Swapping side chains in an antibody against a Phenylobacterium cupin

The target was a cupin domain-containing protein from Phenylobacterium, possibly just one domain of it, and the binder was an antibody Fv. None of the structures or effects described here was measured in an experiment; all are a model's predictions.

Target sequence: MAHLAVKNVSTLNLASLAQELSGAWGRSVLGDVGGVKLKLFRTDGQGLDPEVHEDWAEALLMVEGDLTLVLDGEDVRLSAGDLQLIPAGCVHAIRPGAKAAFLLFDPEP

Starting antibody: VH: EVQLEESGPELVKPGASVKISCKASGYDVTRAVVNWLRQKPGQGLEWIGWVRRKHNYSNEKFKDKATLTADTSSSIVYMHLSSLTSDDNAVYFCTRKHRYSNLAYWGEGTLLTVSS VL: DILMTQTPLSLPVSLGDQASISCRSSQSEEQGFRKPDYEWYLQKPGQSPTLLIYKNKPNGSGVPDRFSGSGSGTDFTLKISRVEAEDLGVYYCFQSYQMRLTFGAGTKLEVK

Predicted complex (target, then binder):
């Protein structure tokens, strides 16, 4: 009789976890899948100044609320459930004023 | 070897503007993040801002002083400094980011002297 | 605004001495969206600065093993195990956070 069970896998509720984060870019690293980190973030109005990553892409999955991503100089309004890819070499920013949480996928620890 | 060539020394009058250039031999410097820094005589380093292609970002202290641009057709990065005073006397460096190194390559610096 | 507090500002040594330079950031790794990068630069007289230490390690094979970095959080240290004449100059600690750059005031390493 097999005791095969998924003992080391827990189900995470992203919205519940996000409520435990600081609104000042509180973060939690939830896992690593093939070198891609899964990071949960929360903001209560802080934006992100422009940045660019020449060697890697990232993805942003909205969990809660709305925010405006500036992607290569163009505003993209994102809401819960939206998934946005950010290609390598693409300058991106987040406008201030959002109350939101999202899951970030990238290789950076 | 990557080398950044800055424009030569500048002697200007108060109230004038100047445009300092930065380019590299053999590759398009506008494809990378280029930072501009200054160093006043006998003092440390101050960050002015960065530029990459059509994007730029400046230290708040310099937002009304410096305008950073790139001309992708000529592969040159520029810094335009306006309303110059003796407080702007400094050596101005361009630096290029490479992978994870923020200031991997440096120009030799451009001496700016604002005379009375 | 982020401050990088560097001590000492002047460090007179005899050649062969060990030297130690400290740097403190007003911003911790626990805050913000990204983790800061910390670097050390050496500026020799009449020259542009050059990268010495990246993430507490010498930057490539051109940096002698006598240079080492250590520290975490907000407190960082550069050490030189045996100072040589070619090591003289001004050392800057440096932080990059979301592509915003901040330097310490510098430490002049000079012979007594």
């Amino acid at each position: 009789m097999a005791h095969l069970a998924v003992k080391n896998v827990s189900t995470l509720n992203l919205a519940s976890l996000a409520q435990e984060l600081s609104g000042a870019w509180g973060r939690s690293v939830l896992g690593d899948v093939g070198g891609v980190k899964l990071k949960l973030f929360r903001t209560d109005g802080q934006g992100l100044d422009p940045e660019v990553h020449e060697d890697w892409a990232e993805a942003l999955l909205m969990v809660e609320g709305d925010l405006t991503l500036v992607l290569d100089g163009e505003d993209v309004r994102l809401s819960a459930g939206d998934l946005q890819l950010i290609p390598a070499g693409c300058v991106h920013a987040i406008r201030p004023g959002a109350k939101a949480a999202f899951l970030l996928f990238d290789p950076e620890p | 070897e990557v080398q950044l060539e800055e424009s030569g020394p500048e002697l200007v009058k108060p109230g004038a503007s100047v445009k300092i250039s930065c380019k590299a031999s053999g590759y398009d410097v506008t494809r990378a993040v280029v930072n501009w820094l200054r160093q006043k005589p006998g003092q440390g380093l101050e960050w002015i801002g960065w530029v990459r292609r059509k994007h730029n970002y400046s230290n708040e202290k310099f937002k009304d002083k410096a305008t950073l641009t790139a001309d992708t057709s000529s592969s040159i990065v520029y810094m335009h400094l306006s309303s110059l005073t003796s407080d702007d006397n400094a050596v101005y460096f361009c630096t290029r980011k490479h992978r994870y190194s923020n200031l991997a390559y440096w120009g030799e610096g451009t001496l700016l002297t604002v005379s009375s | 605004d982020i401050l990088m507090t560097q001590t000492p500002l002047s460090l007179p040594v005899s050649l062969g001495d060990q030297a130690s330079i400290s740097c403190r950031s007003s911003q911790s790794e626990e805050q913000g969206f990204r983790k800061p990068d910390y670097e050390w630069y050496l500026q020799k007289p009449g020259q542009s600065p050059t990268l010495l230490i990246y993430k507490n390690k010498p930057n490539g094979s051109g940096v002698p093993d006598r240079f080492s970095g250590s520290g975490s959080g907000t407190d960082f240290t550069l050490k030189i195990s045996r100072v040589e004449a070619e090591d003289l100059g001004v050392y800057y600690c440096f932080q990059s956070y979301q592509m915003r750059l901040t330097f310490g005031a510098g430490t002049k390493l000079e012979v007594k």

The site combined an apolar patch on the target's strands (W25, F41, L48, F102, L104) with a largely acidic stretch (D49, E51, E54, E58, D72, D106, E108). Below, antibody residues carry HC or LC for heavy or light chain, and residues without a chain label are the target's. Numbering runs sequentially along each chain rather than by an antibody scheme. Each mutant was built on the current lead, initially the starting antibody, and compared with it. Swaps came in groups, so their individual roles are inferences.

The first mutant swapped LC F to L at position 33 and LC R to F at position 34. LC F33 had lain against the apolar patch, while LC R34 had formed salt bridges with E51, E58, D106 and E108. With these swaps, the antibody was predicted to bind far worse. No reliable pose emerged, plausibly because leucine filled less of the patch and phenylalanine offered the acids no charge.

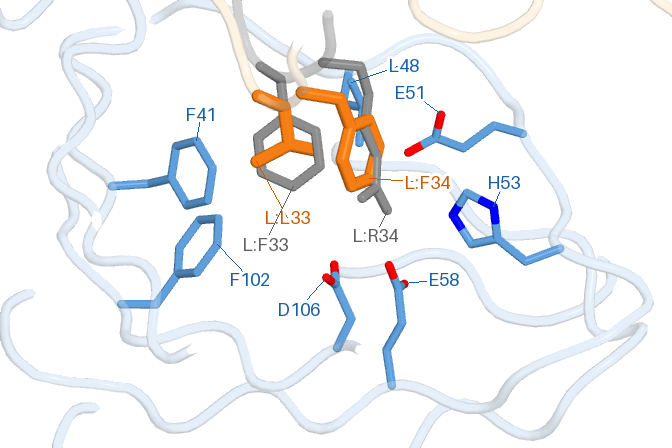
LC positions 33 (F to L) and 34 (R to F) near F41, L48, E51 and D106, with old side chains gray, new ones orange and target residues blue. Throughout, dashed lines are the polar contacts of just the one model drawn; the discussion ignores those that don't recur across predictions.

Mutant 2 swapped HC R to H at position 52 and LC Q to R at position 31. HC R52 had contacted V52 and G89 and paired with E54; LC Q31 had no lasting contact. My read of the prediction was a probable gain in affinity, and this became the current lead. HC H52 kept V52 and hydrogen-bonded to E54, while LC R31 lay against W25 and bonded to Q46 and the G47 backbone. LC F33 also reached I94 and the K39 backbone, so a better-seated CDR-L1 loop may have helped.

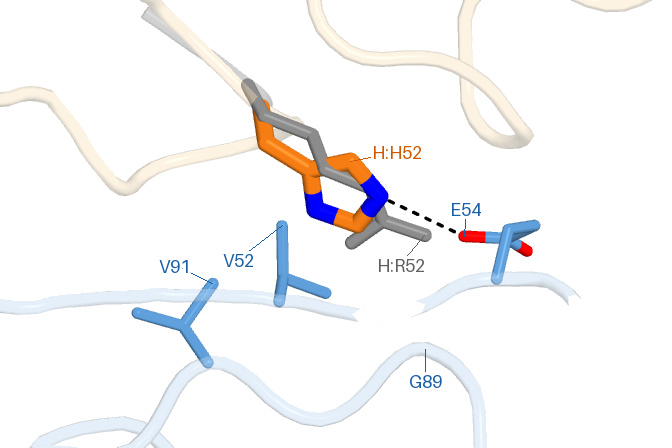
HC R to H at position 52, with V52, E54, G89 and V91.

Mutant 3 swapped HC Y to T at position 57 and LC F to Y at position 33. HC Y57 had rested on D49 and P50, hydrogen-bonding to D49, and LC F33 had occupied the apolar patch. The pair was expected to lower affinity. HC T57 only grazed P50, and LC Y33 kept most of the patch but lost I94 and the K39 backbone bond. Threonine was probably too small, and a hydroxyl may have suited the greasy patch poorly.

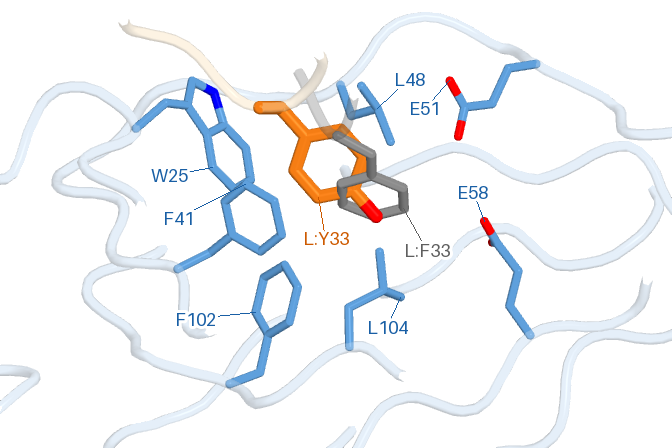
LC F to Y at position 33, with W25, F41, L48, F102 and L104.

Mutant 4 swapped LC R to F at position 31 and LC R to L at position 34. The former arginine had touched W25, Q46 and G47, and the latter had engaged the acidic cluster. Predicted binding strength shrank sharply. The model could not place the antibody with confidence, perhaps because neither apolar side chain could replace the polar bonds.

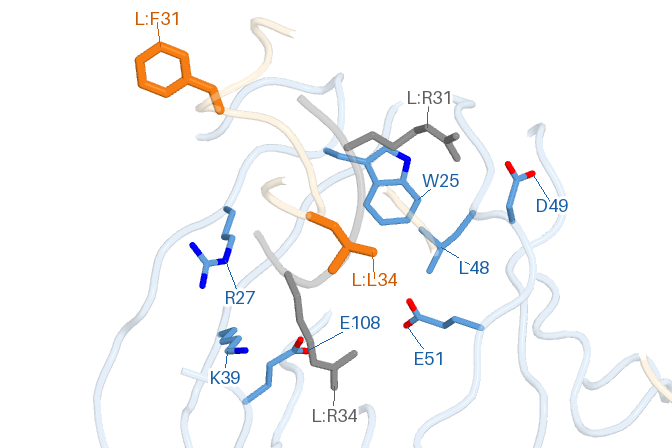
LC R to F at position 31 and R to L at position 34, with W25, K39, E51 and E108.

Mutant 5 swapped HC R to G at position 99, LC E to D at position 30 and LC R to I at position 34. HC R99 had brushed D55, LC E30 had brushed W25, and LC R34 had held its salt bridges. Per the model, binding moved steeply downward. Again there was no dependable pose, and the missing LC R34, shared with mutants 1 and 4, was the likeliest cause.

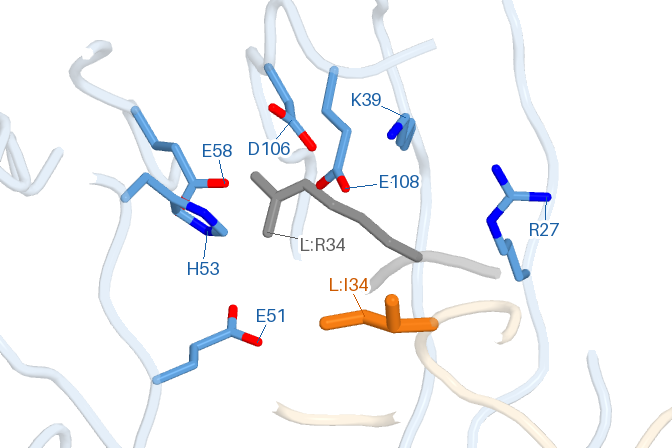
LC R to I at position 34, with E51, E58, D106 and E108.

Mutant 6 swapped HC Y to F at position 57 and HC S to R at position 101. HC Y57 had covered D49 and P50 and bonded to D49; HC S101 had no steady partner. Once these were made, the antibody was predicted to bind better, and this became the current lead. HC F57 kept the packing, suggesting that the ring mattered more than the hydroxyl. HC R101 found no steady partner either, though HC R31 gained a salt bridge with E54. Added positive charge may have suited the acidic site.

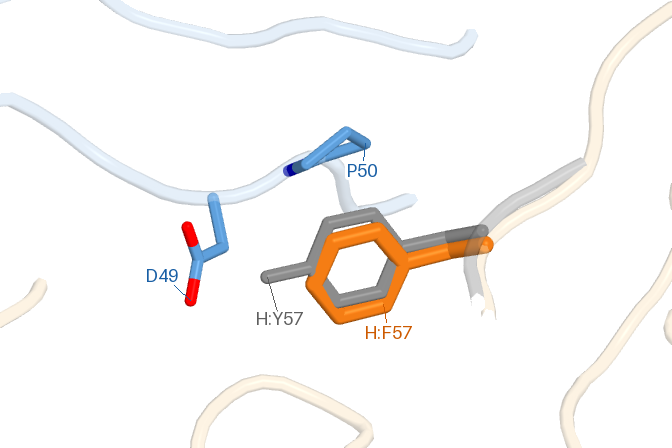
HC Y to F at position 57, with D49 and P50.

Mutant 7 swapped HC R to K at position 31 and LC K to D at position 35. HC R31 had bonded to both the side chain and backbone of E54, whereas LC K35 had no stable contact. I read the modelled result as a probable affinity gain, and it became the current lead. HC K31 merely rested on E54, but LC D35 formed a salt bridge with R27 and LC G32 gained a backbone bond to W25. Replacing a positive charge with a negative one near R27 plausibly outweighed the lost bonds.

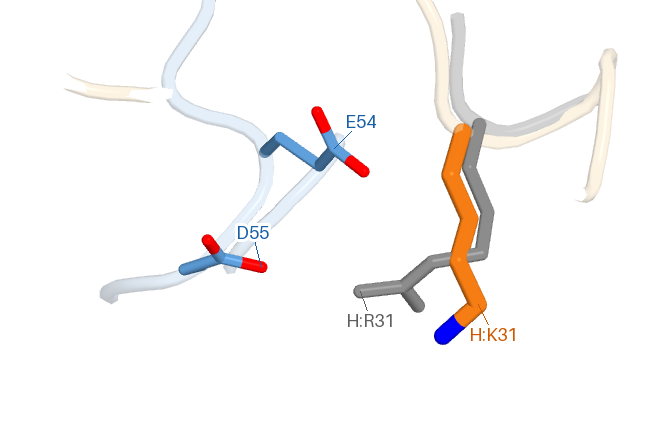
HC R to K at position 31, with E54 and D55.

Mutant 8 swapped HC R to I at position 99, LC E to P at position 30 and LC Q to N at position 98. In the current lead, HC R99 had paired with D55 and LC E30 with R27, while LC Q98 had skimmed L48, D49 and P50. The trio was expected to raise affinity, and was carried forward. HC I99 hardly reached D55, but LC P30 lay on W25 with a backbone bond to Q46, and LC N98 hydrogen-bonded to E51 and the D49 backbone. The shorter amide apparently fitted this loop better, and proline may have stiffened CDR-L1.

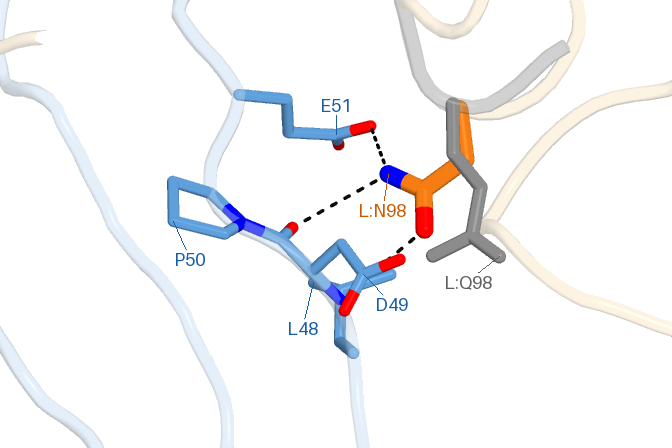
LC Q to N at position 98, with L48, D49, P50 and E51.

Mutant 9 swapped LC R to I at position 31, LC R to D at position 34 and LC R to N at position 100. LC R31 by then only grazed W25 and Q46, LC R34 paired with D106 and touched W56, P107 and E108, and LC R100 paired with D49. Computed binding strength fell greatly. LC I31 packed on W25 and Q46, but LC N100 lost the salt bridge. LC D34 paired with K39 yet sat close to E58, D106 and E108, whose repulsion probably dominated.

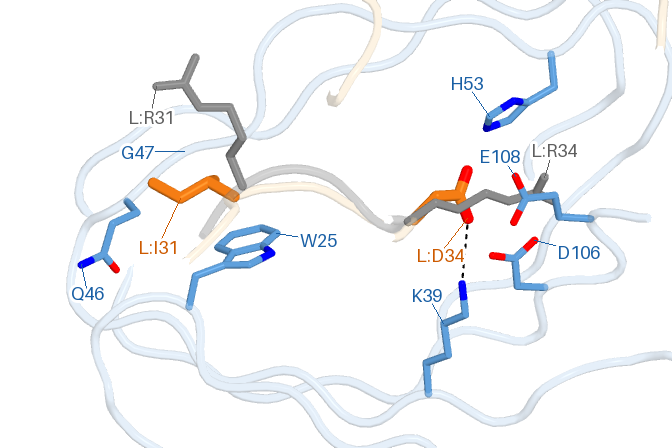
LC R to I at position 31 and R to D at position 34, with W25, K39, D106 and E108.

Mutant 10 swapped HC K to N at position 31 and HC H to N at position 55. HC K31 had rested on E54, and HC H55 had packed against D72 and V91 while hydrogen-bonding to D72. The model put binding far below the current lead. HC N31 scarcely reached E54, HC N55 kept the hydrogen bond and V91 but no longer packed on D72, and LC P30 lost its contacts. These modest changes did not fully explain so large a drop.

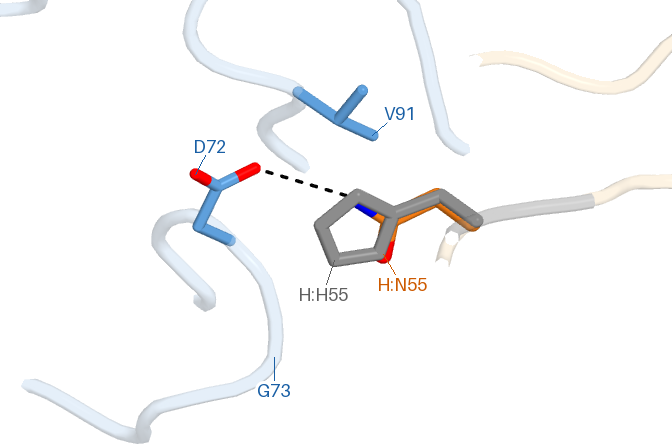
HC H to N at position 55, with D72, G73 and V91.

Mutant 11 swapped HC H to D at position 55 and LC D to E at position 35. The histidine had bonded to D72 and touched V91, and the aspartate had paired with R27. With both in place, the antibody was predicted to bind much worse. LC E35 kept its salt bridge, although neighboring backbone bonds were lost. HC D55 put a negative charge beside D72, making repulsion the likelier culprit.

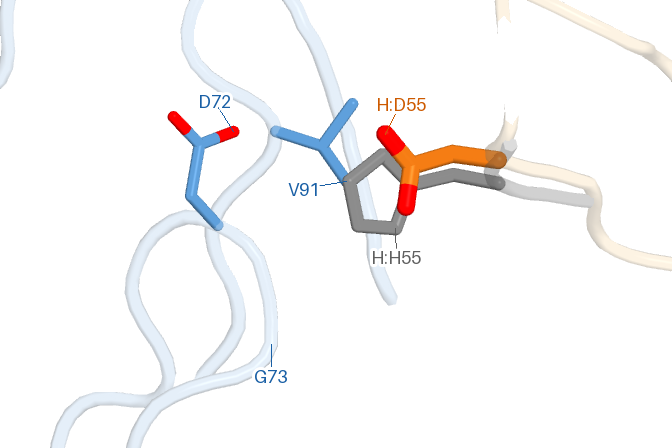
HC H to D at position 55, with D72, G73 and V91.

Mutant 12 swapped LC D to T at position 35 and LC M to F at position 99. LC D35 had paired with R27, and LC M99 had lain across E51 and V52. My reading of the model was a probable large loss of affinity. LC F99 kept the same partners, but LC T35 only brushed R27. The lost salt bridge may have been responsible, though the rigid ring could also have disturbed the fit.

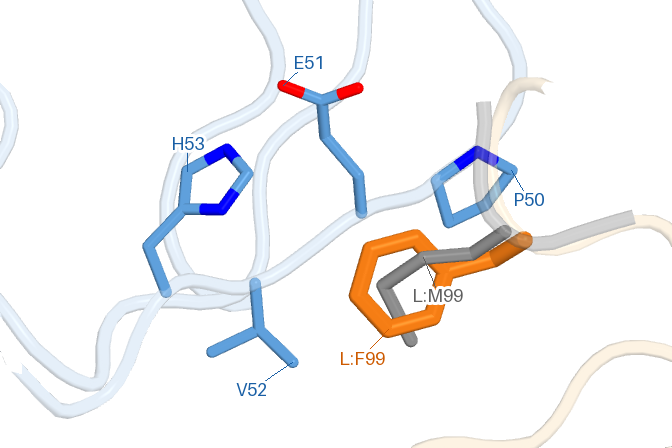
LC M to F at position 99, with P50, E51, V52 and H53.

Mutant 13 swapped LC R to E at position 31 and LC F to V at position 33. LC R31 had lightly touched W25 and Q46, while LC F33 had spanned the apolar patch. These swaps were expected to lower affinity severely. No trustworthy pose was found; valine was probably too short to fill the space the ring had occupied.

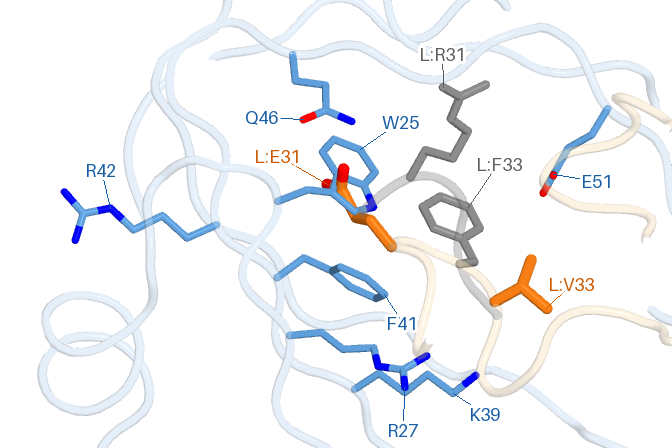
LC R to E at position 31 and F to V at position 33, laid onto the earlier design's pose, with W25, F41 and Q46.

Mutant 14 swapped HC H to F at position 55 and LC M to S at position 99. HC H55 had bonded to D72 and packed on it and V91; LC M99 had covered E51 and V52. For this mutant, predicted binding weakened. HC F55 kept the packing without the hydrogen bond, and LC S99 traded its packing for a bond to the P50 backbone. Either loss could have counted, and together with mutant 10 this suggested that histidine served as both ring and donor.

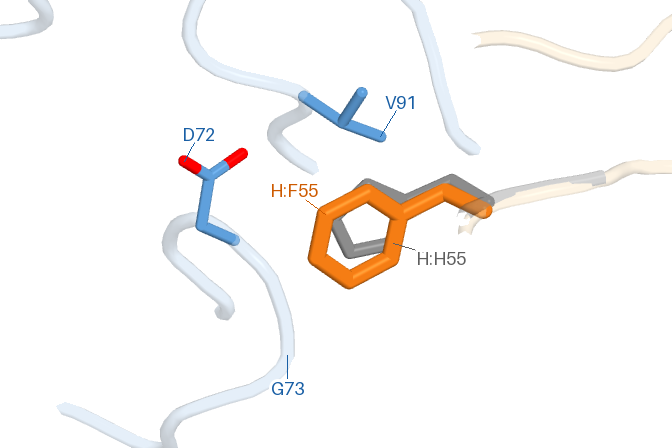
HC H to F at position 55, with D72, G73 and V91.

Mutant 15 swapped HC K to Y at position 54, LC R to N at position 31 and LC F to V at position 33. HC K54 had only marginal contact with D72, as had LC R31 with W25 and Q46, whereas LC F33 had packed extensively. According to the model, binding dropped a long way. The pose was uncertain, as in mutant 13, which pointed to their shared valine.

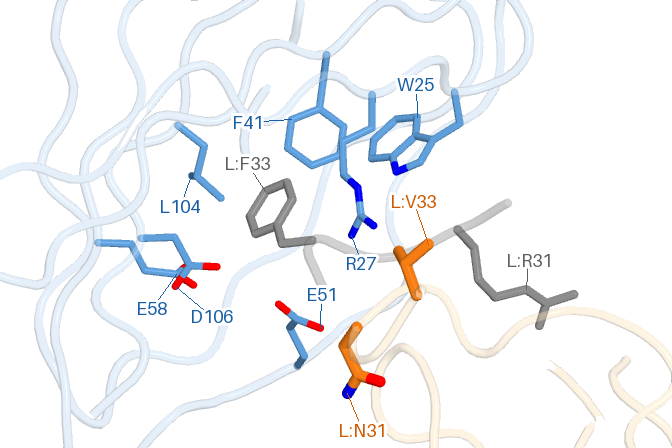
LC R to N at position 31 and F to V at position 33, laid onto the earlier design's pose, with W25, F41 and L104.

Mutant 16 swapped HC F to V at position 57 and LC P to V at position 30. HC F57 had covered D49 and P50, and LC P30 had contacted W25 and Q46. After these swaps, the antibody was predicted to bind worse. HC V57 reached only P50, LC V30 just grazed W25, and LC N98 lost its hold on D49 and E51. As in mutant 3, a small residue seemed a poor substitute for the HC ring.

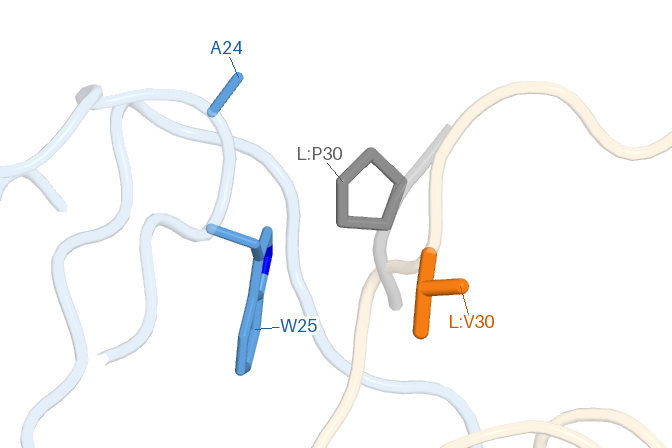
LC P to V at position 30, with A24 and W25.

Mutant 17 swapped HC Y to N at position 100, LC P to L at position 30 and LC R to K at position 100. HC Y100 had packed on W56 and P109 and bonded to the P109 backbone, LC P30 had touched W25 and Q46, and LC R100 had paired with D49. I read the prediction as probably no real difference, and the current lead stayed. HC N100 kept the backbone bond and LC K100 the salt bridge. LC L30 barely met W25, but LC R31 settled against W25 and Q46, perhaps compensating.

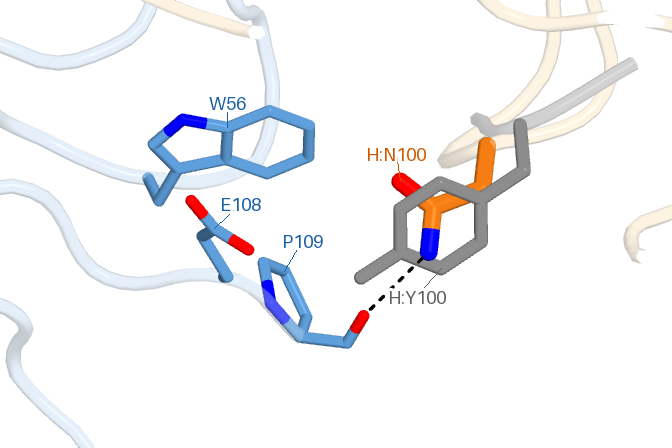
HC Y to N at position 100, with W56, E108 and P109.

The best design was therefore mutant 8, which also carried the swaps of mutants 2, 6 and 7. It was predicted to bind far better than the starting antibody, with a confidently modelled interface.

Final antibody: VH: EVQLEESGPELVKPGASVKISCKASGYDVTKAVVNWLRQKPGQGLEWIGWVHRKHNFSNEKFKDKATLTADTSSSIVYMHLSSLTSDDNAVYFCTRKHIYRNLAYWGEGTLLTVSS VL: DILMTQTPLSLPVSLGDQASISCRSSQSEPRGFRDPDYEWYLQKPGQSPTLLIYKNKPNGSGVPDRFSGSGSGTDFTLKISRVEAEDLGVYYCFQSYNMRLTFGAGTKLEVK

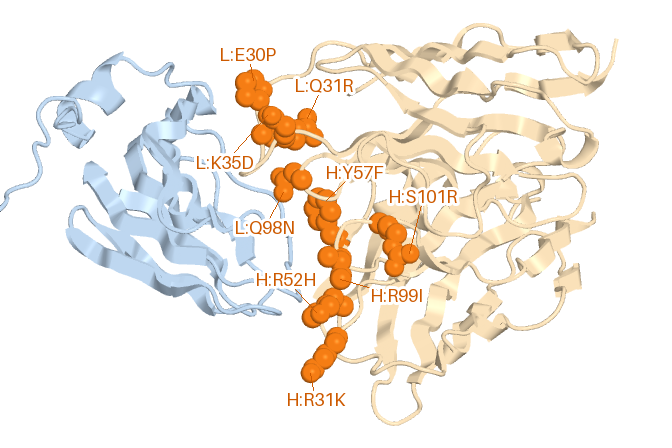
The whole final complex, with the target pale blue, the antibody pale orange and side chains that differ from the start as orange spheres.

For this target, the predictions favored an interface anchored by CDR-L1, with phenylalanine at LC 33 for the apolar patch, arginine at LC 34 for the acids around D106, and aspartate at LC 35 for R27. Along the loop from D49 to V52, they favored asparagine at LC 98, methionine at LC 99, a positive charge at LC 100 and an aromatic ring at HC 57, with the unchanged HC W50 also resting on P50. Histidines at HC 52 and HC 55 suited E54 and D72, offering both packing and hydrogen bonds. LC 30 and HC 100 appeared more tolerant, although no swap was examined alone. The predictions argued against smaller side chains at LC 33 or HC 57, apolar residues at LC 34, and negative charge at LC 34 or HC 55, where the target already carries acids.